# Changing a minibinder against a PPOX class F420-dependent oxidoreductase

The starting design is a three-helix minibinder of 63 residues, and its target is a PPOX class F420-dependent oxidoreductase from Chloroflexota. All structures and binding effects described here come from computation, not measurement.

Target sequence: MADPWASLKGAKYISLTTFRKNGTPVPTPVWFAELDSRVVVYTLDNSGKIKRIRNNAHVELAASDARGTIQGPKLQGSASIIPAGQAQRLEAALNRKYPWKRLFNLFARIRRTPRVYLDISSAS

Starting binder: MLSEENREELRDFVAFLASFGATKDEIYGMANMLYEMLESSGRATDEDRAEYFAEAERLLAEQ

Here is the predicted structure of the unmutated complex.
Amino acid sequence: MADPWASLKGAKYISLTTFRKNGTPVPTPVWFAELDSRVVVYTLDNSGKIKRIRNNAHVELAASDARGTIQGPKLQGSASIIPAGQAQRLEAALNRKYPWKRLFNLFARIRRTPRVYLDISSAS
Amino acid sequence: MLSEENREELRDFVAFLASFGATKDEIYGMANMLYEMLESSGRATDEDRAEYFAEAERLLAEQ
């Protein structure tokens, strides 16, 4: 079957676009990994993107660099929020991809900032 | 306005990662996550974003 995420192969980041209630797009660069033909994103609860996704689960994504410079086509998806405690496989995939993530996890734990994962499915 | 505490924290973070061999790309990627932590904890708002990443660029240019 065709991989809906083929253009993301080899990308270090994606620009994940979430939308305000009025429809304004807000692109942000995020850490991501592919797992079981799904795109998984690591972020923090109560971040701006999580608040926007709770209101509107539709997202757009494109391969990018760390600064958000677009490197591939815009793709459509729908985001589900998964608490970190239910995300062992997602966590492992992201830890392998981003060497500094474990240091960041320590900071987030010290700051008591809850971590969450996004599971992004492709839109038909 | 980005607080002096947030600026100092970003400065220390950039210097720490650079001293341990993180590339500029890796440091910028971590700065994205640090900003999300500030936003999540109420220490930064959308109005602070442009200033924060301008400061990150300035600090990286010094490395």
């Amino acid at each position: 079957m065709a991989d809906p995420w083929a253009s993301l192969k080899g990308a270090k980041y994606i620009s994940l676009t979430t939308f305000r209630k009025n429809g304004t797009p807000v692109p942000t660069p995020v850490w991501f990994a592919e797992l079981d033909s799904r795109v998984v994103v690591y972020t923090l609860d109560n971040s701006g993107k999580i608040k926007r996704i709770r209101n509107n689960a539709h997202v757009e994504l494109a391969a990018s660099d760390a600064r958000g410079t677009i490197q591939g086509p815009k793709l459509q998806g729908s985001a589900s929020i998964i608490p970190a405690g239910q995300a062992q496989r997602l966590e492992a995939a992201l830890n392998r991809k981003y060497p500094w993530k474990r240091l960041f996890n320590l900071f987030a734990r010290i700051r008591r900032t809850p971590r969450v994962y996004l599971d992004i499915s492709s839109a038909s | 306005m980005l607080s002096e505490e947030n600026r100092e924290e970003l400065r220390d973070f950039v210097a720490f990662l650079a001293s341990f061999g993180a590339t500029k790309d890796e440091i910028y990627g971590m700065a994205n996550m640090l900003y999300e932590m500030l936003e999540s904890s109420g220490r930064a708002t959308d109005e602070d974003r442009a200033e924060y990443f301008a400061e990150a660029e300035r600090l990286l240019a010094e490395q």

Helix 2 forms most of the interface. Its M30, M33 and M37 lie along a largely hydrophobic stretch of the target that includes W31, Y42, L44 and F104, while its E36, E39 and S40 hydrogen-bond to the target segment from T43 to G48. Helix 1 rests against target W100, L103 and F107, and helix 3 forms salt bridges with target R20 and R67.

Each mutant is built from and compared with the parent, meaning the best design so far. Changes are always in the binder.

## G29→D/R43→E

The binder receives G29→D/R43→E, and the predicted outcome is a large decline in binding. The glycine only grazes target Y13, W31 and A66, whereas D29 hydrogen-bonds to Y13 and W31. E43 turns a like-charge approach to target R111 into a salt bridge. Both look attractive, but stripping water from a carboxylate among aromatic rings may cost more than the new bonds repay. The parent stays.

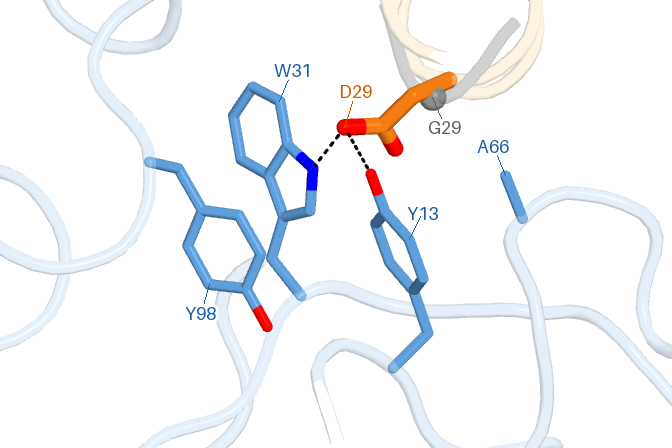
G29→D beside target Y13, W31, A66 and Y98, with the old side chain gray, the new one orange and target residues blue. Throughout, dashed lines are the polar contacts of just the one model drawn; the text follows the consensus of the predictions, so the two can differ.

## E39→D/E57→D

For E39→D/E57→D, the prediction is that binding is sharply down. Each side chain keeps its charge but shortens by a methylene. D57 still pairs with target R67, while D39 loses the hydrogen bond to the backbone of target G48. Binder S40 also lets go of target D45, so reach may matter along this loop. Neither change is kept.

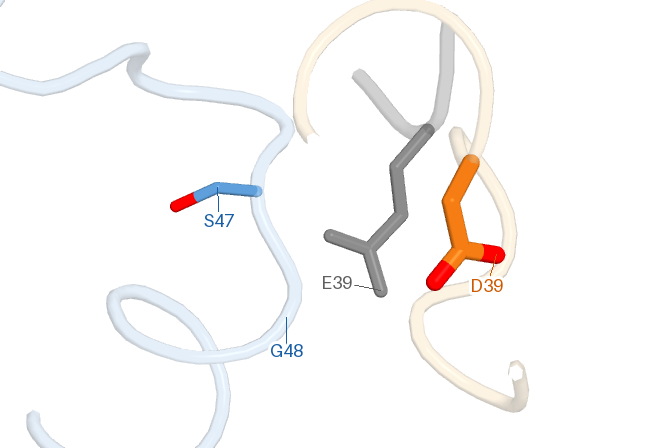
E39→D near target S47 and G48.

## M30→I/E39→N

Modelled binding under M30→I/E39→N is severely impaired. No reliable pose emerges, so the new contacts are unknown. In the parent, M30 lies against target W31, W100 and F104, and E39 bonds to target G48. A β-branched isoleucine may fit poorly, or asparagine may fall short. The parent is retained.

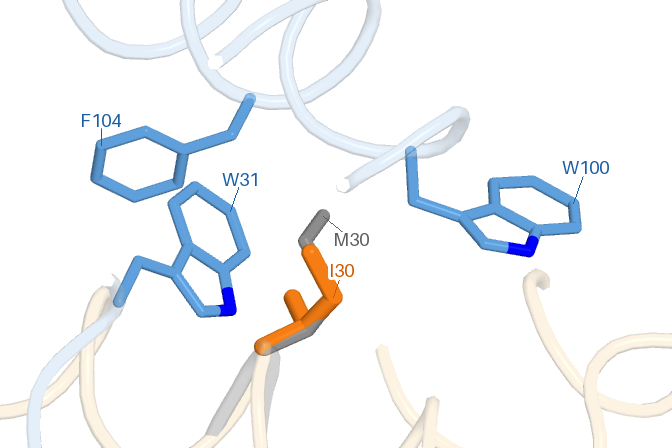
M30→I among target W31, W100 and F104.

## A22→V/L34→I/E39→D

With A22→V/L34→I/E39→D, the computed result is a steep decline. Again the complex cannot be placed with confidence. In the parent, A22 touches target W100 and L34 brushes target F104. Shortening E39 is a recurring suspect, but either new branched residue could contribute. All three are dropped.

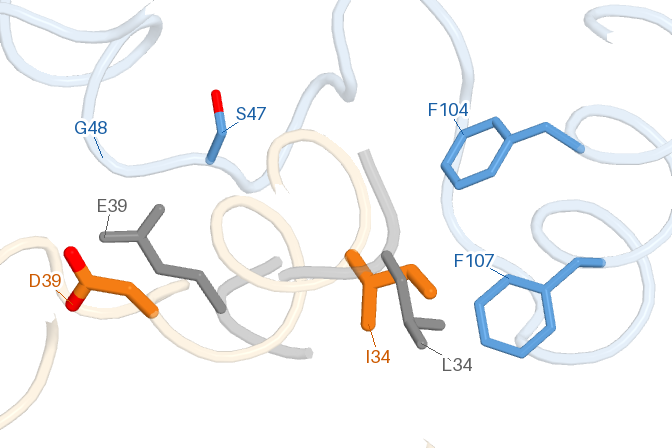
E39→D and L34→I with target S47, G48, F104 and F107.

## M1→G/M33→L

The call for M1→G/M33→L is that predicted binding is up. Position 1 has no lasting contact in either form. L33 keeps the methionine's partners, target W31, Y42 and F104, and binder F13 now also reaches F104. Leucine has fewer rotatable bonds to freeze and may fill this site more economically, although the two changes are not separated. This mutant becomes the parent.

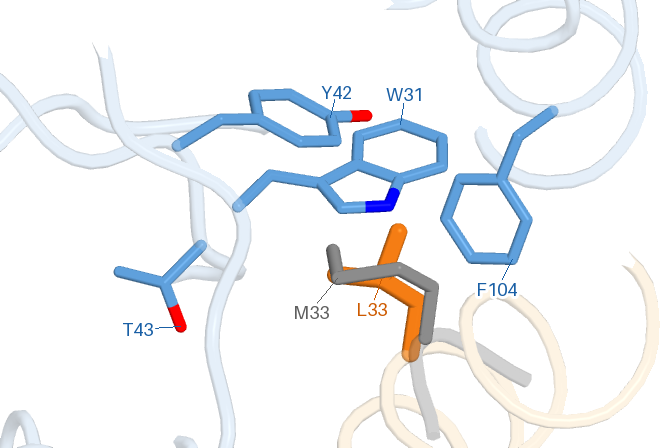
M33→L with target W31, Y42, T43 and F104.

## M30→L/L34→Y

Binding under M30→L/L34→Y is predicted to be improved. In the current parent, M30 contacts target W31 and W100, and L30 extends that to F104. Where L34 hardly meets F104, Y34 packs against it and hydrogen-bonds to target R111. Tyrosine plausibly suits this boundary, offering a ring to the hydrophobic surface and a hydroxyl to the arginine. Both changes carry forward.

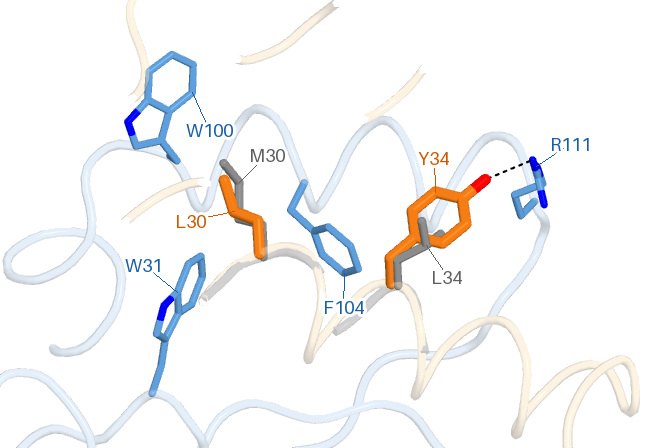
M30→L and L34→Y with target W31, W100, F104 and R111.

## G29→M/M37→V/S41→E

Making G29→M/M37→V/S41→E gives a predicted improvement. M29 occupies space that glycine leaves open, contacting target Y13, P29, V30, W31 and A66. The smaller V37 keeps target L44, R111 and T113 and trades A108 for F104. E41 forms a salt bridge with R111, where serine has no steady partner.

Binder D25 loses its hydrogen bonds to target Y13 but pairs with target R67. Added nonpolar burial and charge pairing could both help, and the trio enters the parent together.

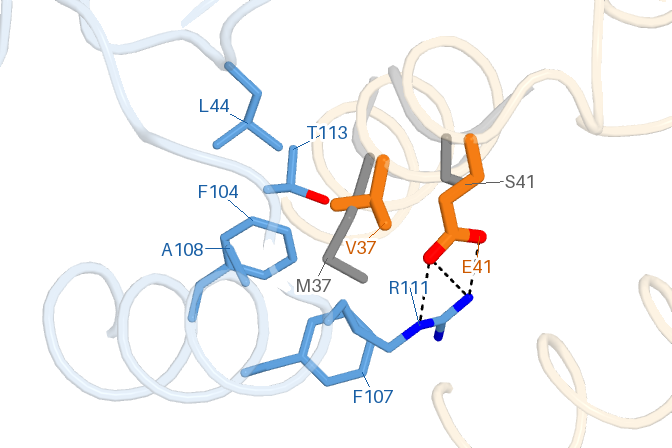
M37→V and S41→E with target L44, F104, F107, A108, R111 and T113.

## L33→I/L60→I

For L33→I/L60→I, computed binding is far down. I33 retains target W31 and F104 but loses Y42, while position 60 gives up only a glancing touch on target R67. Isoleucine matches leucine in size but branches nearer the backbone, which probably fits this site less well. The parent keeps both leucines.

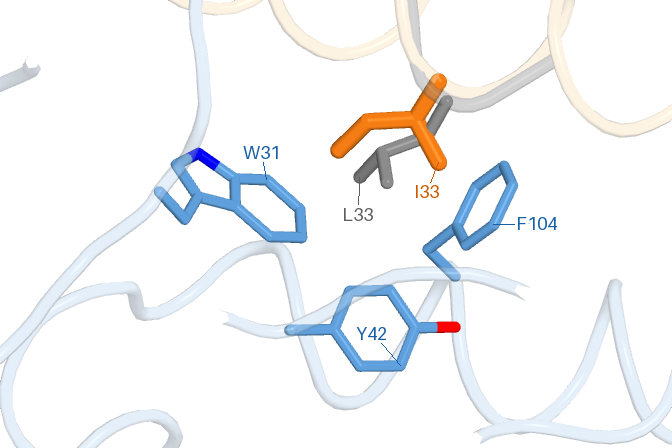
L33→I with target W31, Y42 and F104.

## M29→Y/S40→Y

Predicted binding under M29→Y/S40→Y is greatly impaired. Y29 gains a hydrogen bond to the backbone of target W31 but loses target P29 and A66. Y40 spreads over target D45, N46, T113 and P114, at the expense of the serine's bond to the D45 backbone. Binder N32, E36 and V37 also lose packing, suggesting that the bulky rings disturb the seating of helix 2. Neither is adopted.

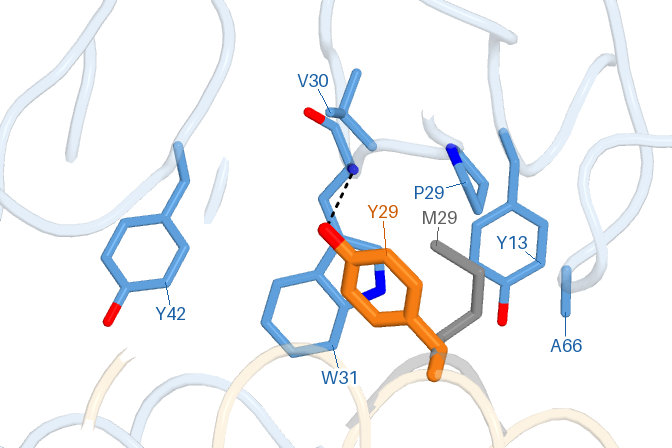
M29→Y with target Y13, P29, V30, W31, Y42 and A66.

## Y28→L/Y34→F/E41→D

The changes Y28→L/Y34→F/E41→D bring a large decline in modelled binding. L28 still lies on target A66 and R67, and D41 still pairs with target R111. F34 keeps the tyrosine's contact with target F107 but has no hydroxyl for R111, and binder E9 loses its bridge to that arginine too. A weaker polar network around R111 is one possible cause. The parent is unchanged.

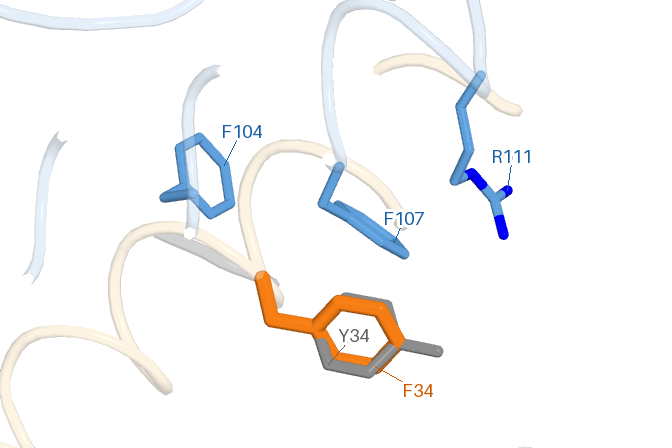
Y34→F with target F104, F107 and R111.

## Y34→F/E41→Y

The call for Y34→F/E41→Y is that predicted binding is steeply down. F34 again lacks the hydrogen bond to target R111, and Y41 replaces a salt bridge with a bond to that residue's backbone. The arginine's side chain evidently has fewer partners, though the hydroxyl's importance remains uncertain because position 41 changes alongside Y34 both times. This pair is set aside.

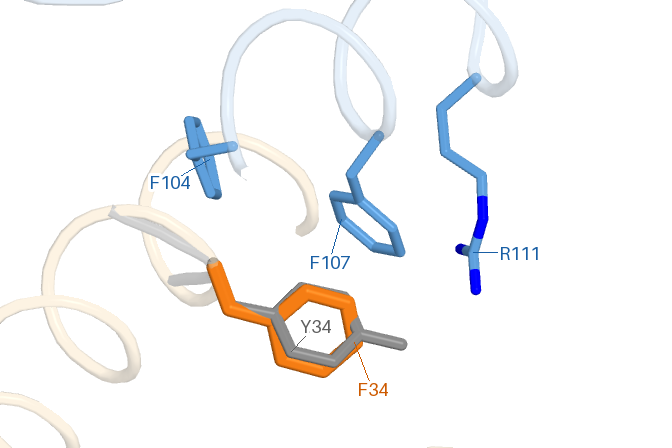
Y34→F near target F104, F107 and R111.

## A22→Y/E36→N

Binding under A22→Y/E36→N is expected to be severely impaired, and the mutant has no dependable pose. In the parent, E36 hydrogen-bonds to target T43 and the L44 backbone, and pairs with target K49. A shorter, neutral asparagine is unlikely to do all that, and tyrosine at 22 might crowd target W100. The parent stands.

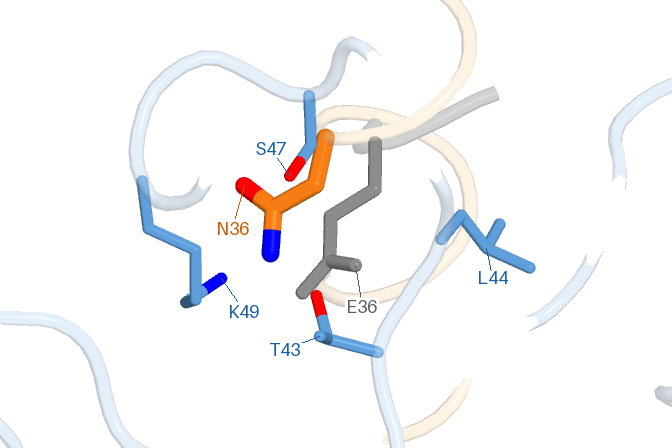
E36→N, laid onto the earlier design's pose, with target T43, L44, S47 and K49.

## N6→V/F20→M

Introducing N6→V/F20→M yields an improvement in predicted binding. Position 6 has no steady target contact before or after, and M20 sits against target W100 just as F20 does. The contacts do not explain the gain, although a flexible chain might settle more easily against the indole. This mutant is the new parent.

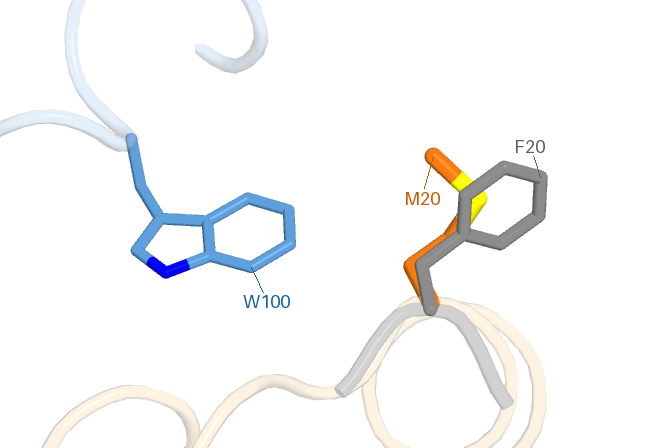
F20→M beside target W100.

## F16→M/M20→L

For F16→M/M20→L, modelled binding is essentially flat. M16 loses a marginal contact with target L103, and L20 stays on target W100. This edge seems to tolerate different nonpolar side chains. With no clear gain, the parent remains.

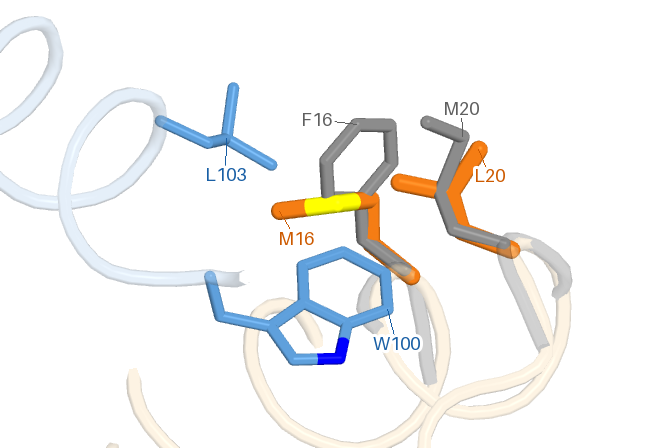
M20→L and F16→M with target W100 and L103.

## G21→K/L33→F

Computed binding under G21→K/L33→F is strongly impaired. K21, like the glycine, only skims target W100. F33 has the same partners as leucine, target W31, Y42 and F104, while binder S40 shifts its hydrogen bond from target D45 to T113. The ring may be too large, or the binder's loop may need glycine's flexibility, and the contacts cannot decide. Both changes are discarded.

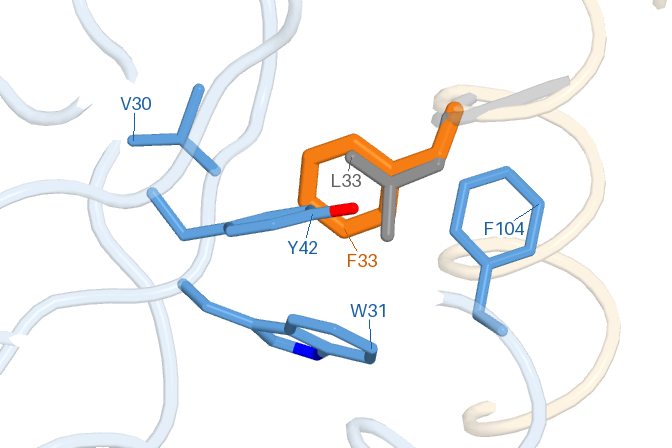
L33→F with target V30, W31, Y42 and F104.

## Y28→W/M29→G

With Y28→W/M29→G, the predicted outcome is a decline. W28 keeps target A66 and R67 and adds a hydrogen bond to the A66 backbone. G29 abandons the methionine's broad packing and merely brushes target Y13 and A66. Reopening that space probably outweighs the new bond, so the parent is kept.

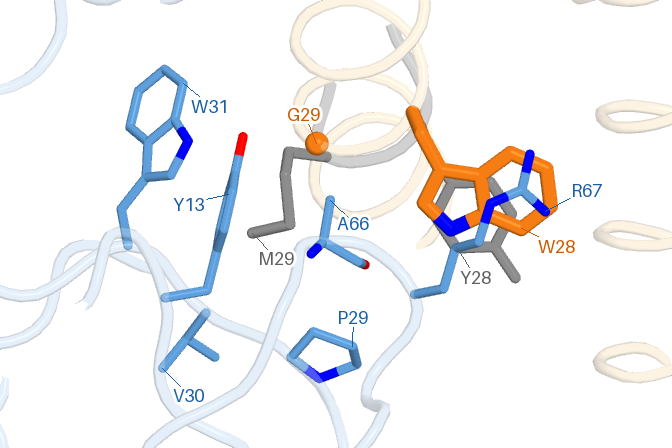
M29→G and Y28→W with target Y13, P29, V30, W31, A66 and R67.

## N32→D/E39→T

The call for N32→D/E39→T is that predicted binding is down. N32 rests on target P29, whereas D32 hardly reaches it. T39 loses the glutamate's packing on target S47 and its bond to the G48 backbone. As with aspartate and asparagine, a shorter residue at 39 accompanies a loss, though never as a lone change. The parent stays.

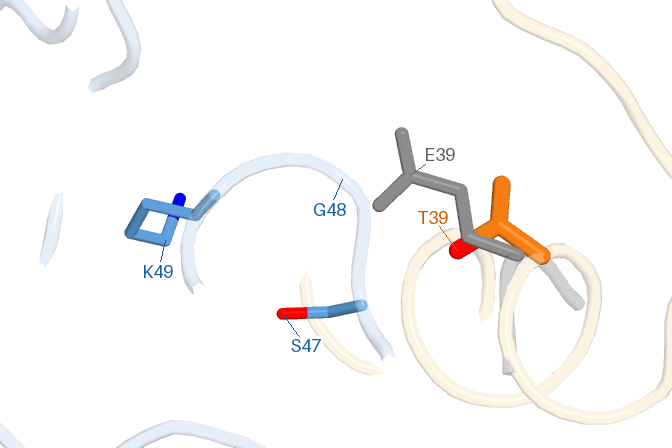
E39→T with target S47, G48 and K49.

## The resulting design

The best design overall is the parent established by N6→V/F20→M. It carries M1→G/N6→V/F20→M/G29→M/M30→L/M33→L/L34→Y/M37→V/S41→E, has a confidently modelled interface, and is predicted to bind far better than the starting design.

Final binder: GLSEEVREELRDFVAFLASMGATKDEIYMLANLYYEVLESEGRATDEDRAEYFAEAERLLAEQ

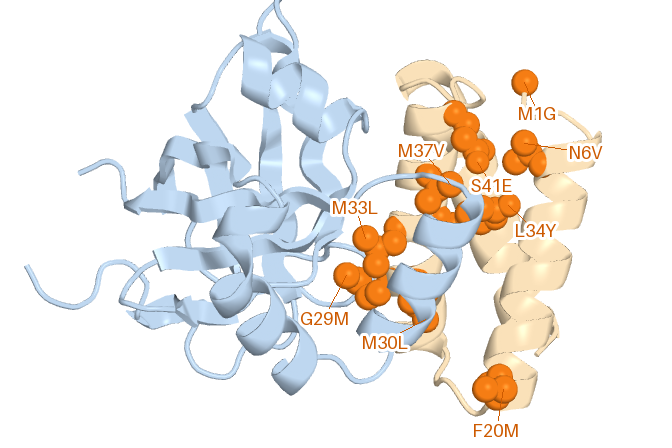
The final complex, with the target pale blue, the binder pale orange and side chains that differ from the start shown as orange spheres.

## What this target wants from a binder

The predictions favor a helix with closely fitted, nonaromatic hydrophobic side chains at its center. Binder M29 covers the patch around target Y13 and W31, L30 and L33 meet target W31 and F104, and V37 lies against target L44. Beside them, binder F13 covers target F104 and F107, and position 20 takes methionine or leucine against target W100.

Around this center, the models prefer polar groups with enough reach. Binder E36 engages target T43, L44 and K49, while E39 and the small S40 bond to the target's loop backbone. Binder Y34 and E41 both hold target R111.

Since every mutant combines changes, the cautions are inferences. The predictions argue against aspartate, tyrosine or glycine at binder position 29, isoleucine at 30 or 33, and phenylalanine at 33. They also disfavor bulk at 22 or 40, shorter side chains at 36 or 39, and removing the partners of target R111. An added hydrogen bond or salt bridge does not by itself ensure better predicted binding.